This target is a DUF4447 family protein from Kiloniella; the name marks a family defined by sequence, and the chain below may be one domain of a larger protein.

Target sequence: MTPAEFKTLRESLWLSQQDVADLANVQKRTVQYWESGNRPRGVPDDVSDLIKRLDALVEGTVLNVVEFITDCGEKPEKAVFLRYNSNEDLKKYKPHDHQALGSVKVHSAMVDRIRTALSRLDVETRITFMDPDKYEQWRLAEGFEDGEDTRAKWASQQVE

The binder is a 63-residue minibinder.

Starting binder sequence: MLSKYNSLLQIIVYFKDKDGDIIYAVFLFSADKPEKKTILAKTKKGKKAKFIYEDGKIIIEFE

The site combines an exposed strand (target Glu77 to Leu82) with surrounding helices. Target Leu57, Val65, Phe68, Leu101, Met110 and Ile114 offer nonpolar surface, while Glu67, Glu148, Asp149, Lys94 and Lys153 add charge. The binder's first strand, Leu8 to Lys16, lies along the target strand, with backbone hydrogen bonds from Ile12 to Val80 and from Tyr14 to Glu77 and Lys78. Its second strand and the following loop face the helix around Asn64 and Phe68.

Both the structures and the effects on binding described here are a prediction model's reasonable guesses, not measurements. Each variant is compared with the baseline, the best design so far.

## Tyr14Phe/Phe15Ile

The variant Tyr14Phe/Phe15Ile is disfavored by the calculation, and the baseline stays as it is. In the baseline, Tyr14 lies against target Lys78 and Val80 and hydrogen-bonds to Ser156, while Phe15 covers Cys72, Glu74, Lys75 and Pro76. The model does not settle on a placement for either new side chain, so the contacts cannot say which replacement is responsible.

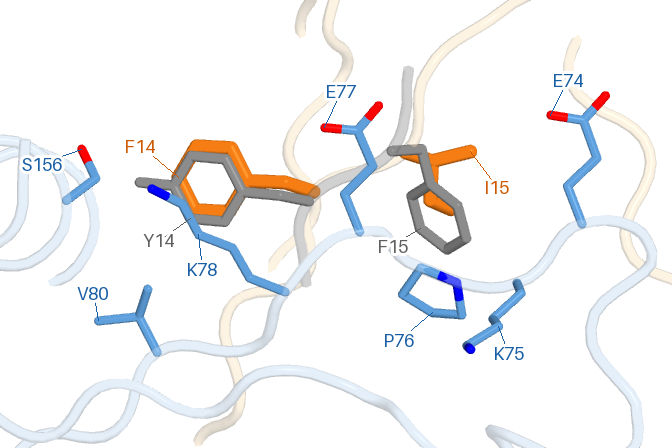
Binder Tyr14Phe and Phe15Ile near target Glu74, Pro76, Lys78, Val80 and Ser156, with old side chains gray, new ones orange and target residues blue. Dashes in these pictures mark polar contacts in a single prediction; some don't hold up in repeat predictions, and the text doesn't count them.

## Leu9Ile/Tyr14Phe

With Leu9Ile/Tyr14Phe, computed binding goes up, and this variant becomes the baseline. Ile9 keeps the contacts of Leu9 with target Phe81, Met110 and Ile114 and adds Thr61. Phe14 gives up the hydrogen bond to Ser156 but rests against that residue, keeping its strand pairing. Ser7 and Leu8 lose hydrogen bonds to Lys94 and His107. A nonpolar ring plausibly suits position 14, though the two replacements are not separated.

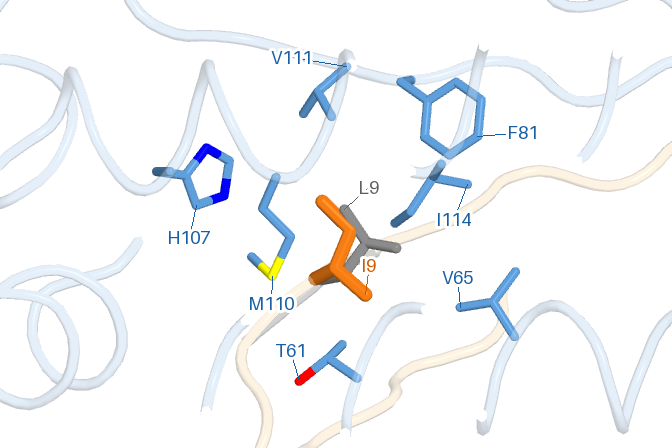
Binder Leu9Ile beside target Thr61, Phe81, Met110 and Ile114.

## Ile9Val/Phe14Leu

The variant Ile9Val/Phe14Leu scores below the baseline and is not carried forward. Val9 touches only target Ile114, where Ile9 also reached Thr61, Phe81 and Met110. Leu14 keeps the backbone pairing with Glu77 and Lys78 but loses contact with Val80 and Ser156. The hydrogen bonds of Ser7 and Leu8 return without rescuing the score. Both new side chains are smaller, which probably leaves nonpolar surface less well covered.

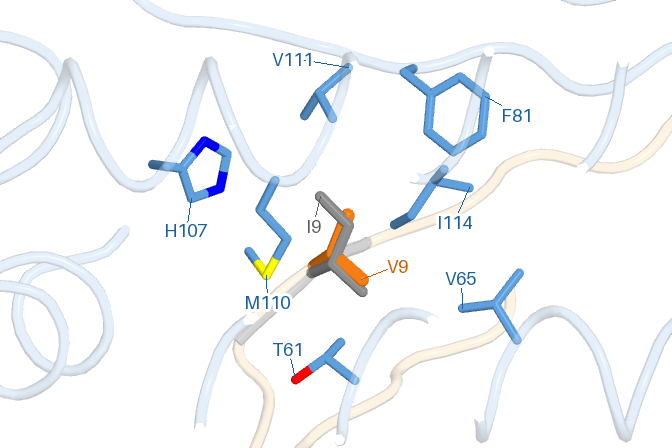
Binder Ile9Val beside target Thr61, Phe81, Met110 and Ile114.

## Lys33Asp/Lys44Asn

Lys33Asp/Lys44Asn is predicted to bind more weakly, so the baseline is unchanged. Lys33 forms a salt bridge with target Glu67, and Lys44 forms one with Glu160. Asp33 makes only slight contact with Asn64, and Asn44 has no lasting contact. Backbone hydrogen bonds from Ala31 and Asp32 to Asn64 also disappear. Losing two opposite-charge pairings is a likely reason, although their separate shares are unknown.

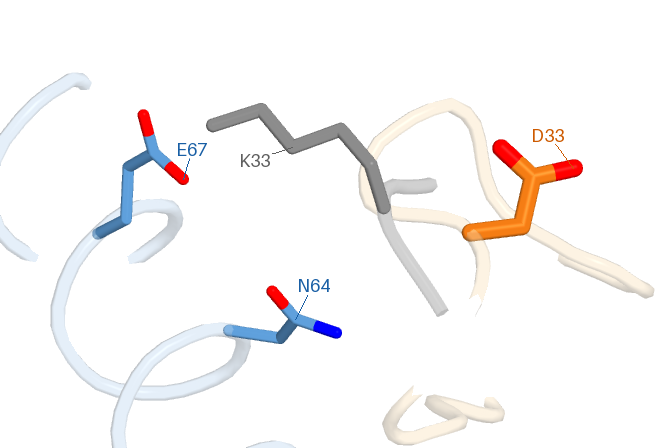
Binder Lys33Asp near target Asn64 and Glu67.

## Asp32Lys/Lys36Tyr

The calculation favors Asp32Lys/Lys36Tyr, which becomes the baseline. Residue 32 hydrogen-bonds to target Asn64 through its backbone before and after, so its contacts do not show what the new charge does. Lys36 has no steady partner, whereas Tyr36 lies against Phe68. Ser7 gains a backbone hydrogen bond to His96, and Ala31 loses one to Asn64. The new aromatic contact may help, but the pair was tried only together.

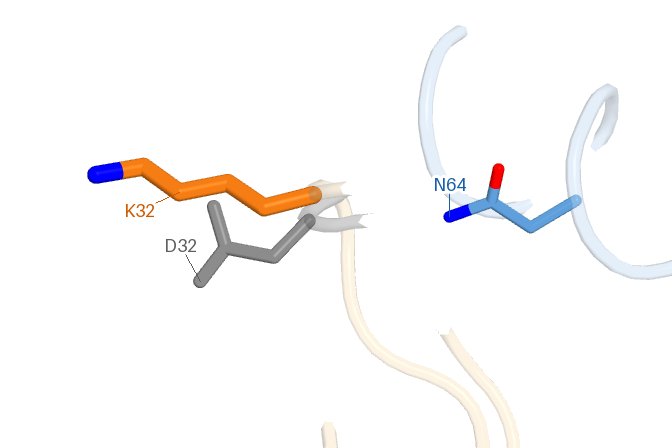
Binder Asp32Lys beside target Asn64.

## Leu8Met/Gln10Phe

Leu8Met/Gln10Phe is expected to hurt, and the baseline stands. Met8 exchanges contact with target Leu57 for Thr61, keeps Leu101 and Met110, and gains a backbone hydrogen bond to His107. Gln10 makes hydrogen bonds to the side chain and backbone of Glu148; Phe10 instead covers Leu82, Arg151 and Ala152. Ser7 loses its bond to His96, and Phe14 its contact with Ser156. With gains and losses at both positions, the contacts do not settle the cause.

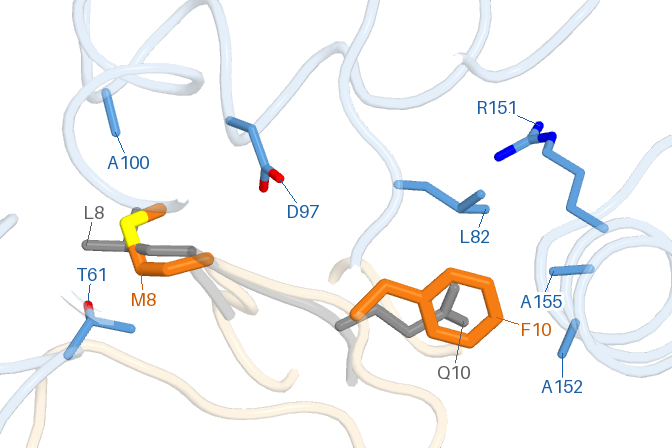
Binder Leu8Met and Gln10Phe near target Thr61, Leu82, Arg151 and Ala152.

## Phe27Tyr/Glu35Val

For Phe27Tyr/Glu35Val, computed binding goes down by a large margin, and the baseline is kept. Tyr27 still meets target Phe68, and Val35 still meets Asn64. The one listed loss is the backbone pairing of Ile58 with Asp71. Tyr27's added polar group may be unwelcome against a nonpolar ring, but the contacts alone do not account for so large a drop.

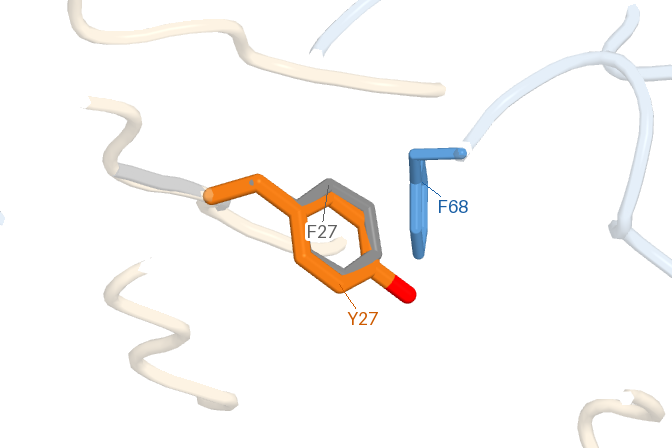
Binder Phe27Tyr against target Phe68.

## Phe15Ala/Ile58Trp

Phe15Ala/Ile58Trp scores far below the baseline and is set aside. Phe15 covers target Cys72, Glu74 and Pro76; Ala15 has no steady contact. Trp58 still touches Phe68, Asp71 and Cys72 but keeps only the Asp71 backbone hydrogen bond, losing the one to Gly73. A new salt bridge between Lys16 and Glu77 does not compensate. Alanine is probably too small to cover this surface, though the tryptophan may share the blame.

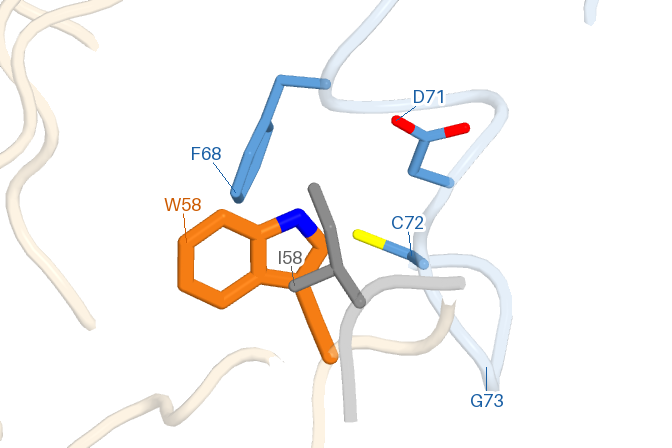
Binder Ile58Trp near target Phe68, Asp71, Cys72 and Gly73.

## Ile39Asp

The single replacement Ile39Asp is predicted to bind more weakly, leaving the baseline in place. Ile39 sits at the edge of the interface, in slight contact with target Glu148 and Asp149, and Asp39 has no steady contact. Placing a negative charge near two acidic residues is a likely source of the penalty.

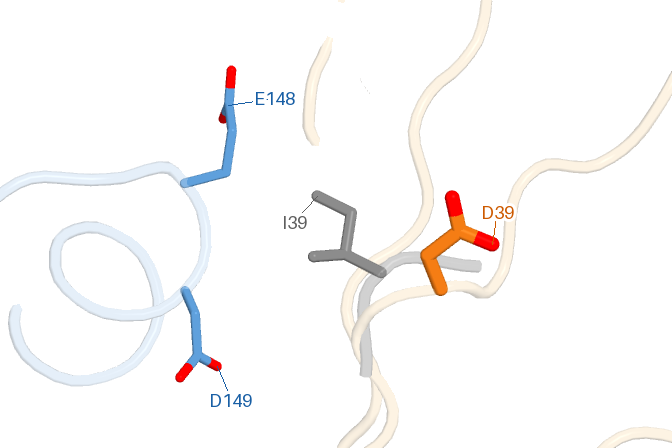
Binder Ile39Asp near target Glu148 and Asp149.

## Phe29Leu/Tyr36Lys

The calculation disfavors Phe29Leu/Tyr36Lys, and the baseline remains. Leu29 holds on to target Val65 and Phe68 but loses Asn64, while Lys36 gives up Tyr36's contact with Phe68. Small gains by Ile9, Ile11 and Val13 do not offset this. Two aromatic side chains are lost around Phe68, a plausible reason for the decline, with the shares unresolved.

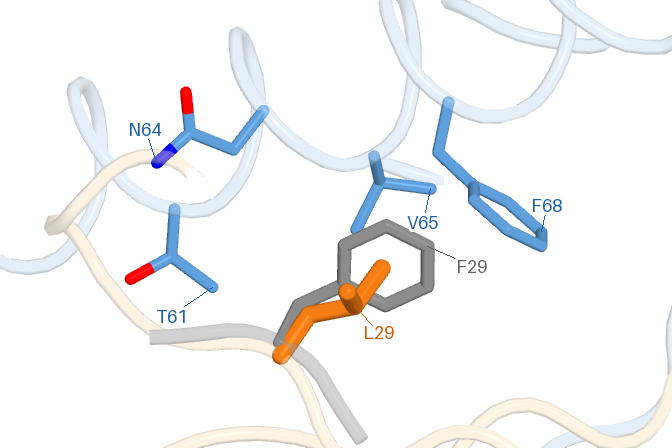
Binder Phe29Leu near target Asn64, Val65 and Phe68.

## Asn6His/Gln10Arg

Asn6His/Gln10Arg is expected to hurt and is not adopted. His6 touches target His96 less than Asn6 does. Arg10 replaces the hydrogen bonds to Glu148 with a salt bridge, but lies close to the positive Lys94 and Arg151. That repulsion may outweigh the new pairing. Other contacts shift too: Lys42 gains a salt bridge with Asp149, while Val26 loses Ala152.

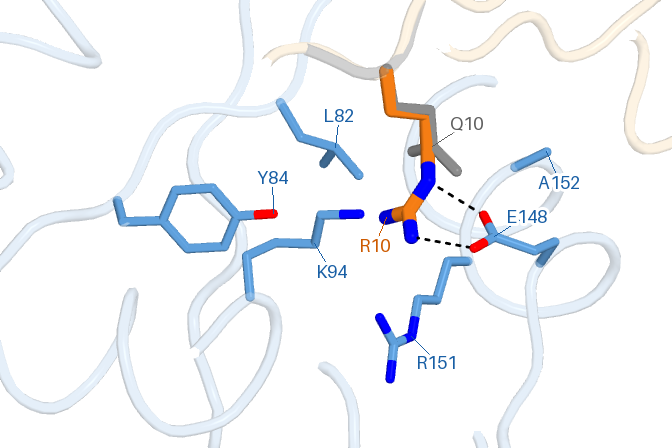
Binder Gln10Arg among target Lys94, Glu148 and Arg151.

## Ile11Met

Ile11Met, made alone, scores above the baseline and replaces it. Ile11 touches target Val65, Phe81 and Ile114. Met11 leaves Ile114 but reaches Phe68, Ile69 and Ala79 while keeping the other two. The longer, flexible nonpolar side chain probably covers more of this greasy patch. Leu8 also regains its backbone hydrogen bond to His107.

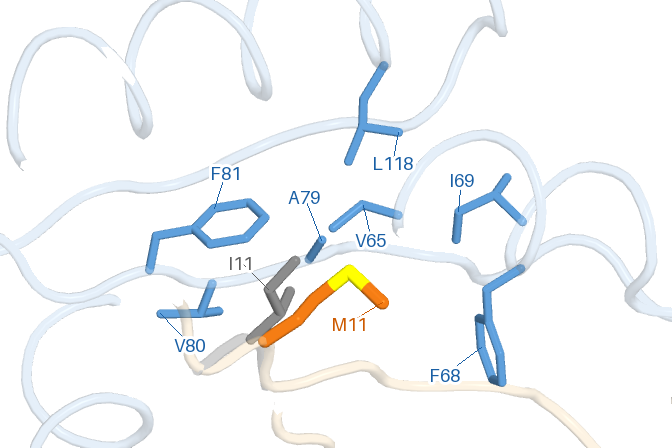
Binder Ile11Met near target Val65, Phe68, Ile69, Ala79 and Phe81.

## Ile9Leu/Pro34Gly

Ile9Leu/Pro34Gly is predicted to bind more tightly and becomes the baseline. Leu9, the starting residue restored, touches the same target residues as Ile9: Thr61, Phe81, Met110 and Ile114. Pro34 has no steady contact, whereas Gly34 makes a backbone hydrogen bond to Asn64, joined by one from Lys32. Because proline has no backbone N-H group and glycine does, the loop replacement may contribute, but its effect is not isolated.

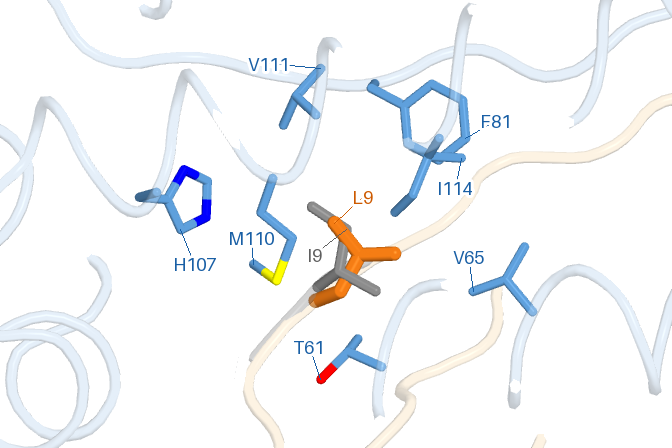
Binder Ile9Leu beside target Thr61, Phe81, Met110 and Ile114.

## Phe27Val/Leu40Ile

With Phe27Val/Leu40Ile, computed binding goes down, and the baseline holds. Val27 still touches target Phe68, and Ile40 still touches Asp149. Nearby, Tyr24 loses a hydrogen bond to the backbone of Lys153, and Val26 loses Ala152. Valine offers less surface than phenylalanine and no aromatic ring to set against Phe68, a reasonable but unproven explanation.

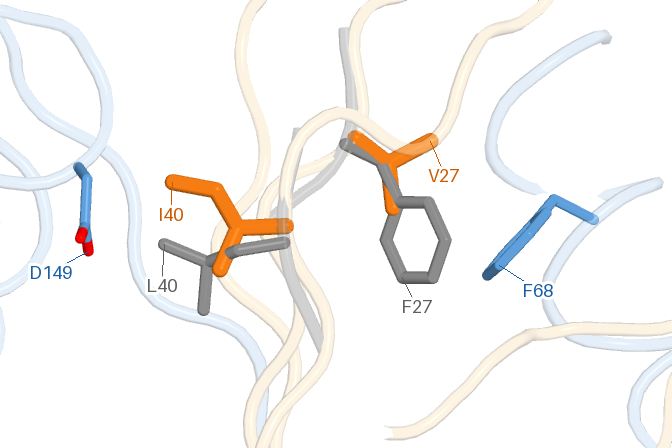
Binder Phe27Val and Leu40Ile near target Phe68 and Asp149.

## Gln10Met/Ser30Thr

Gln10Met/Ser30Thr scores level with the baseline, which is retained. Met10 trades both hydrogen bonds to target Glu148 for nonpolar contact with Leu82 and Ala152. Thr30 keeps the backbone hydrogen bond to Asn64. The exchange of polar for nonpolar contact at position 10 may simply balance out.

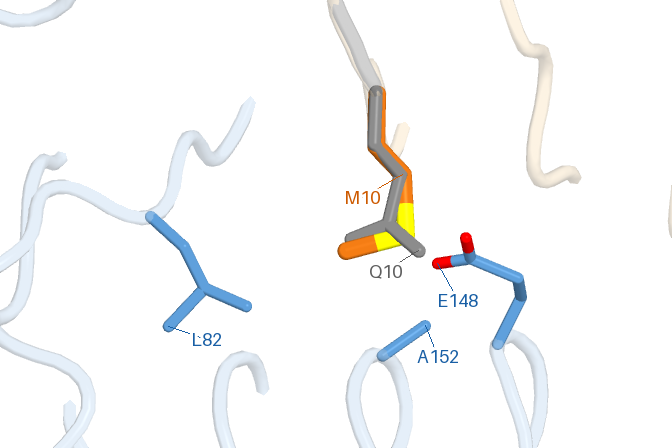
Binder Gln10Met near target Leu82, Glu148 and Ala152.

## Val13Ala/Glu35Gly

Val13Ala/Glu35Gly leaves computed binding about unchanged, and the baseline is not replaced. Ala13 only grazes target Pro76, Lys78 and Ala79, and Gly35 loses the backbone hydrogen bond to Asn64. Lys33 also loses its salt bridge with Glu67. New contacts from Phe51 to Phe68 and Cys72 may offset these losses.

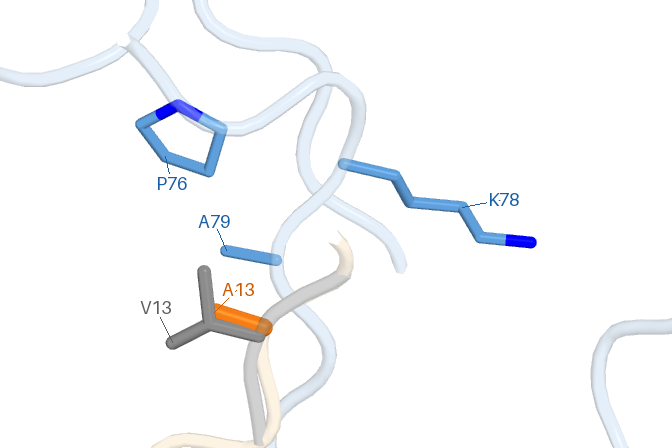
Binder Val13Ala near target Pro76, Lys78 and Ala79.

## The final design

The best design is therefore the Ile9Leu/Pro34Gly variant. It differs from the starting binder by Ile11Met, Tyr14Phe, Asp32Lys, Pro34Gly and Lys36Tyr, and is predicted to bind far more tightly.

Final binder sequence: MLSKYNSLLQMIVFFKDKDGDIIYAVFLFSAKKGEYKTILAKTKKGKKAKFIYEDGKIIIEFE

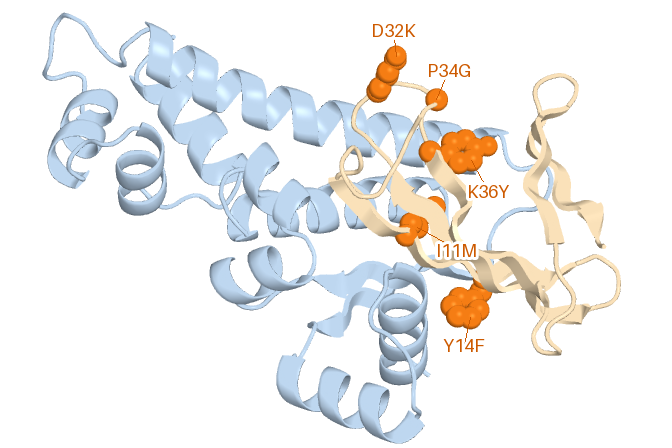
The whole final complex, with the target pale blue, the binder pale orange and the side chains that differ from the start shown as orange spheres.

## What this target wants from a binder

The predictions favor a first strand that pairs with the target strand and presents nonpolar side chains. Position 9 accepts leucine or isoleucine against Phe81, Met110 and Ile114; valine appears only in a weaker variant. Position 11 gives the clearest positive lesson: methionine beats isoleucine when changed alone. Phenylalanine looks suitable at 14, and a large aromatic at 15, since both variants that shrink Phe15 do worse, though always with a partner change.

Around target Phe68, the predictions favor keeping Phe27 and Phe29, with Tyr36 as likely support. Tyrosine and valine at 27 both occur in weaker variants. In the loop, Lys33 suits acidic Glu67, and backbone hydrogen bonds to Asn64 recur in the better designs, with glycine at 34 compatible with them.

Position 10 is more tolerant: glutamine and methionine score alike in context, while variants with arginine or phenylalanine fare worse. Near Glu148 and Asp149, avoid added negative charge, as Ile39Asp shows on its own. Avoid, more tentatively, positive charge near Lys94 and Arg151, and small side chains where Phe15 covers Cys72 to Pro76.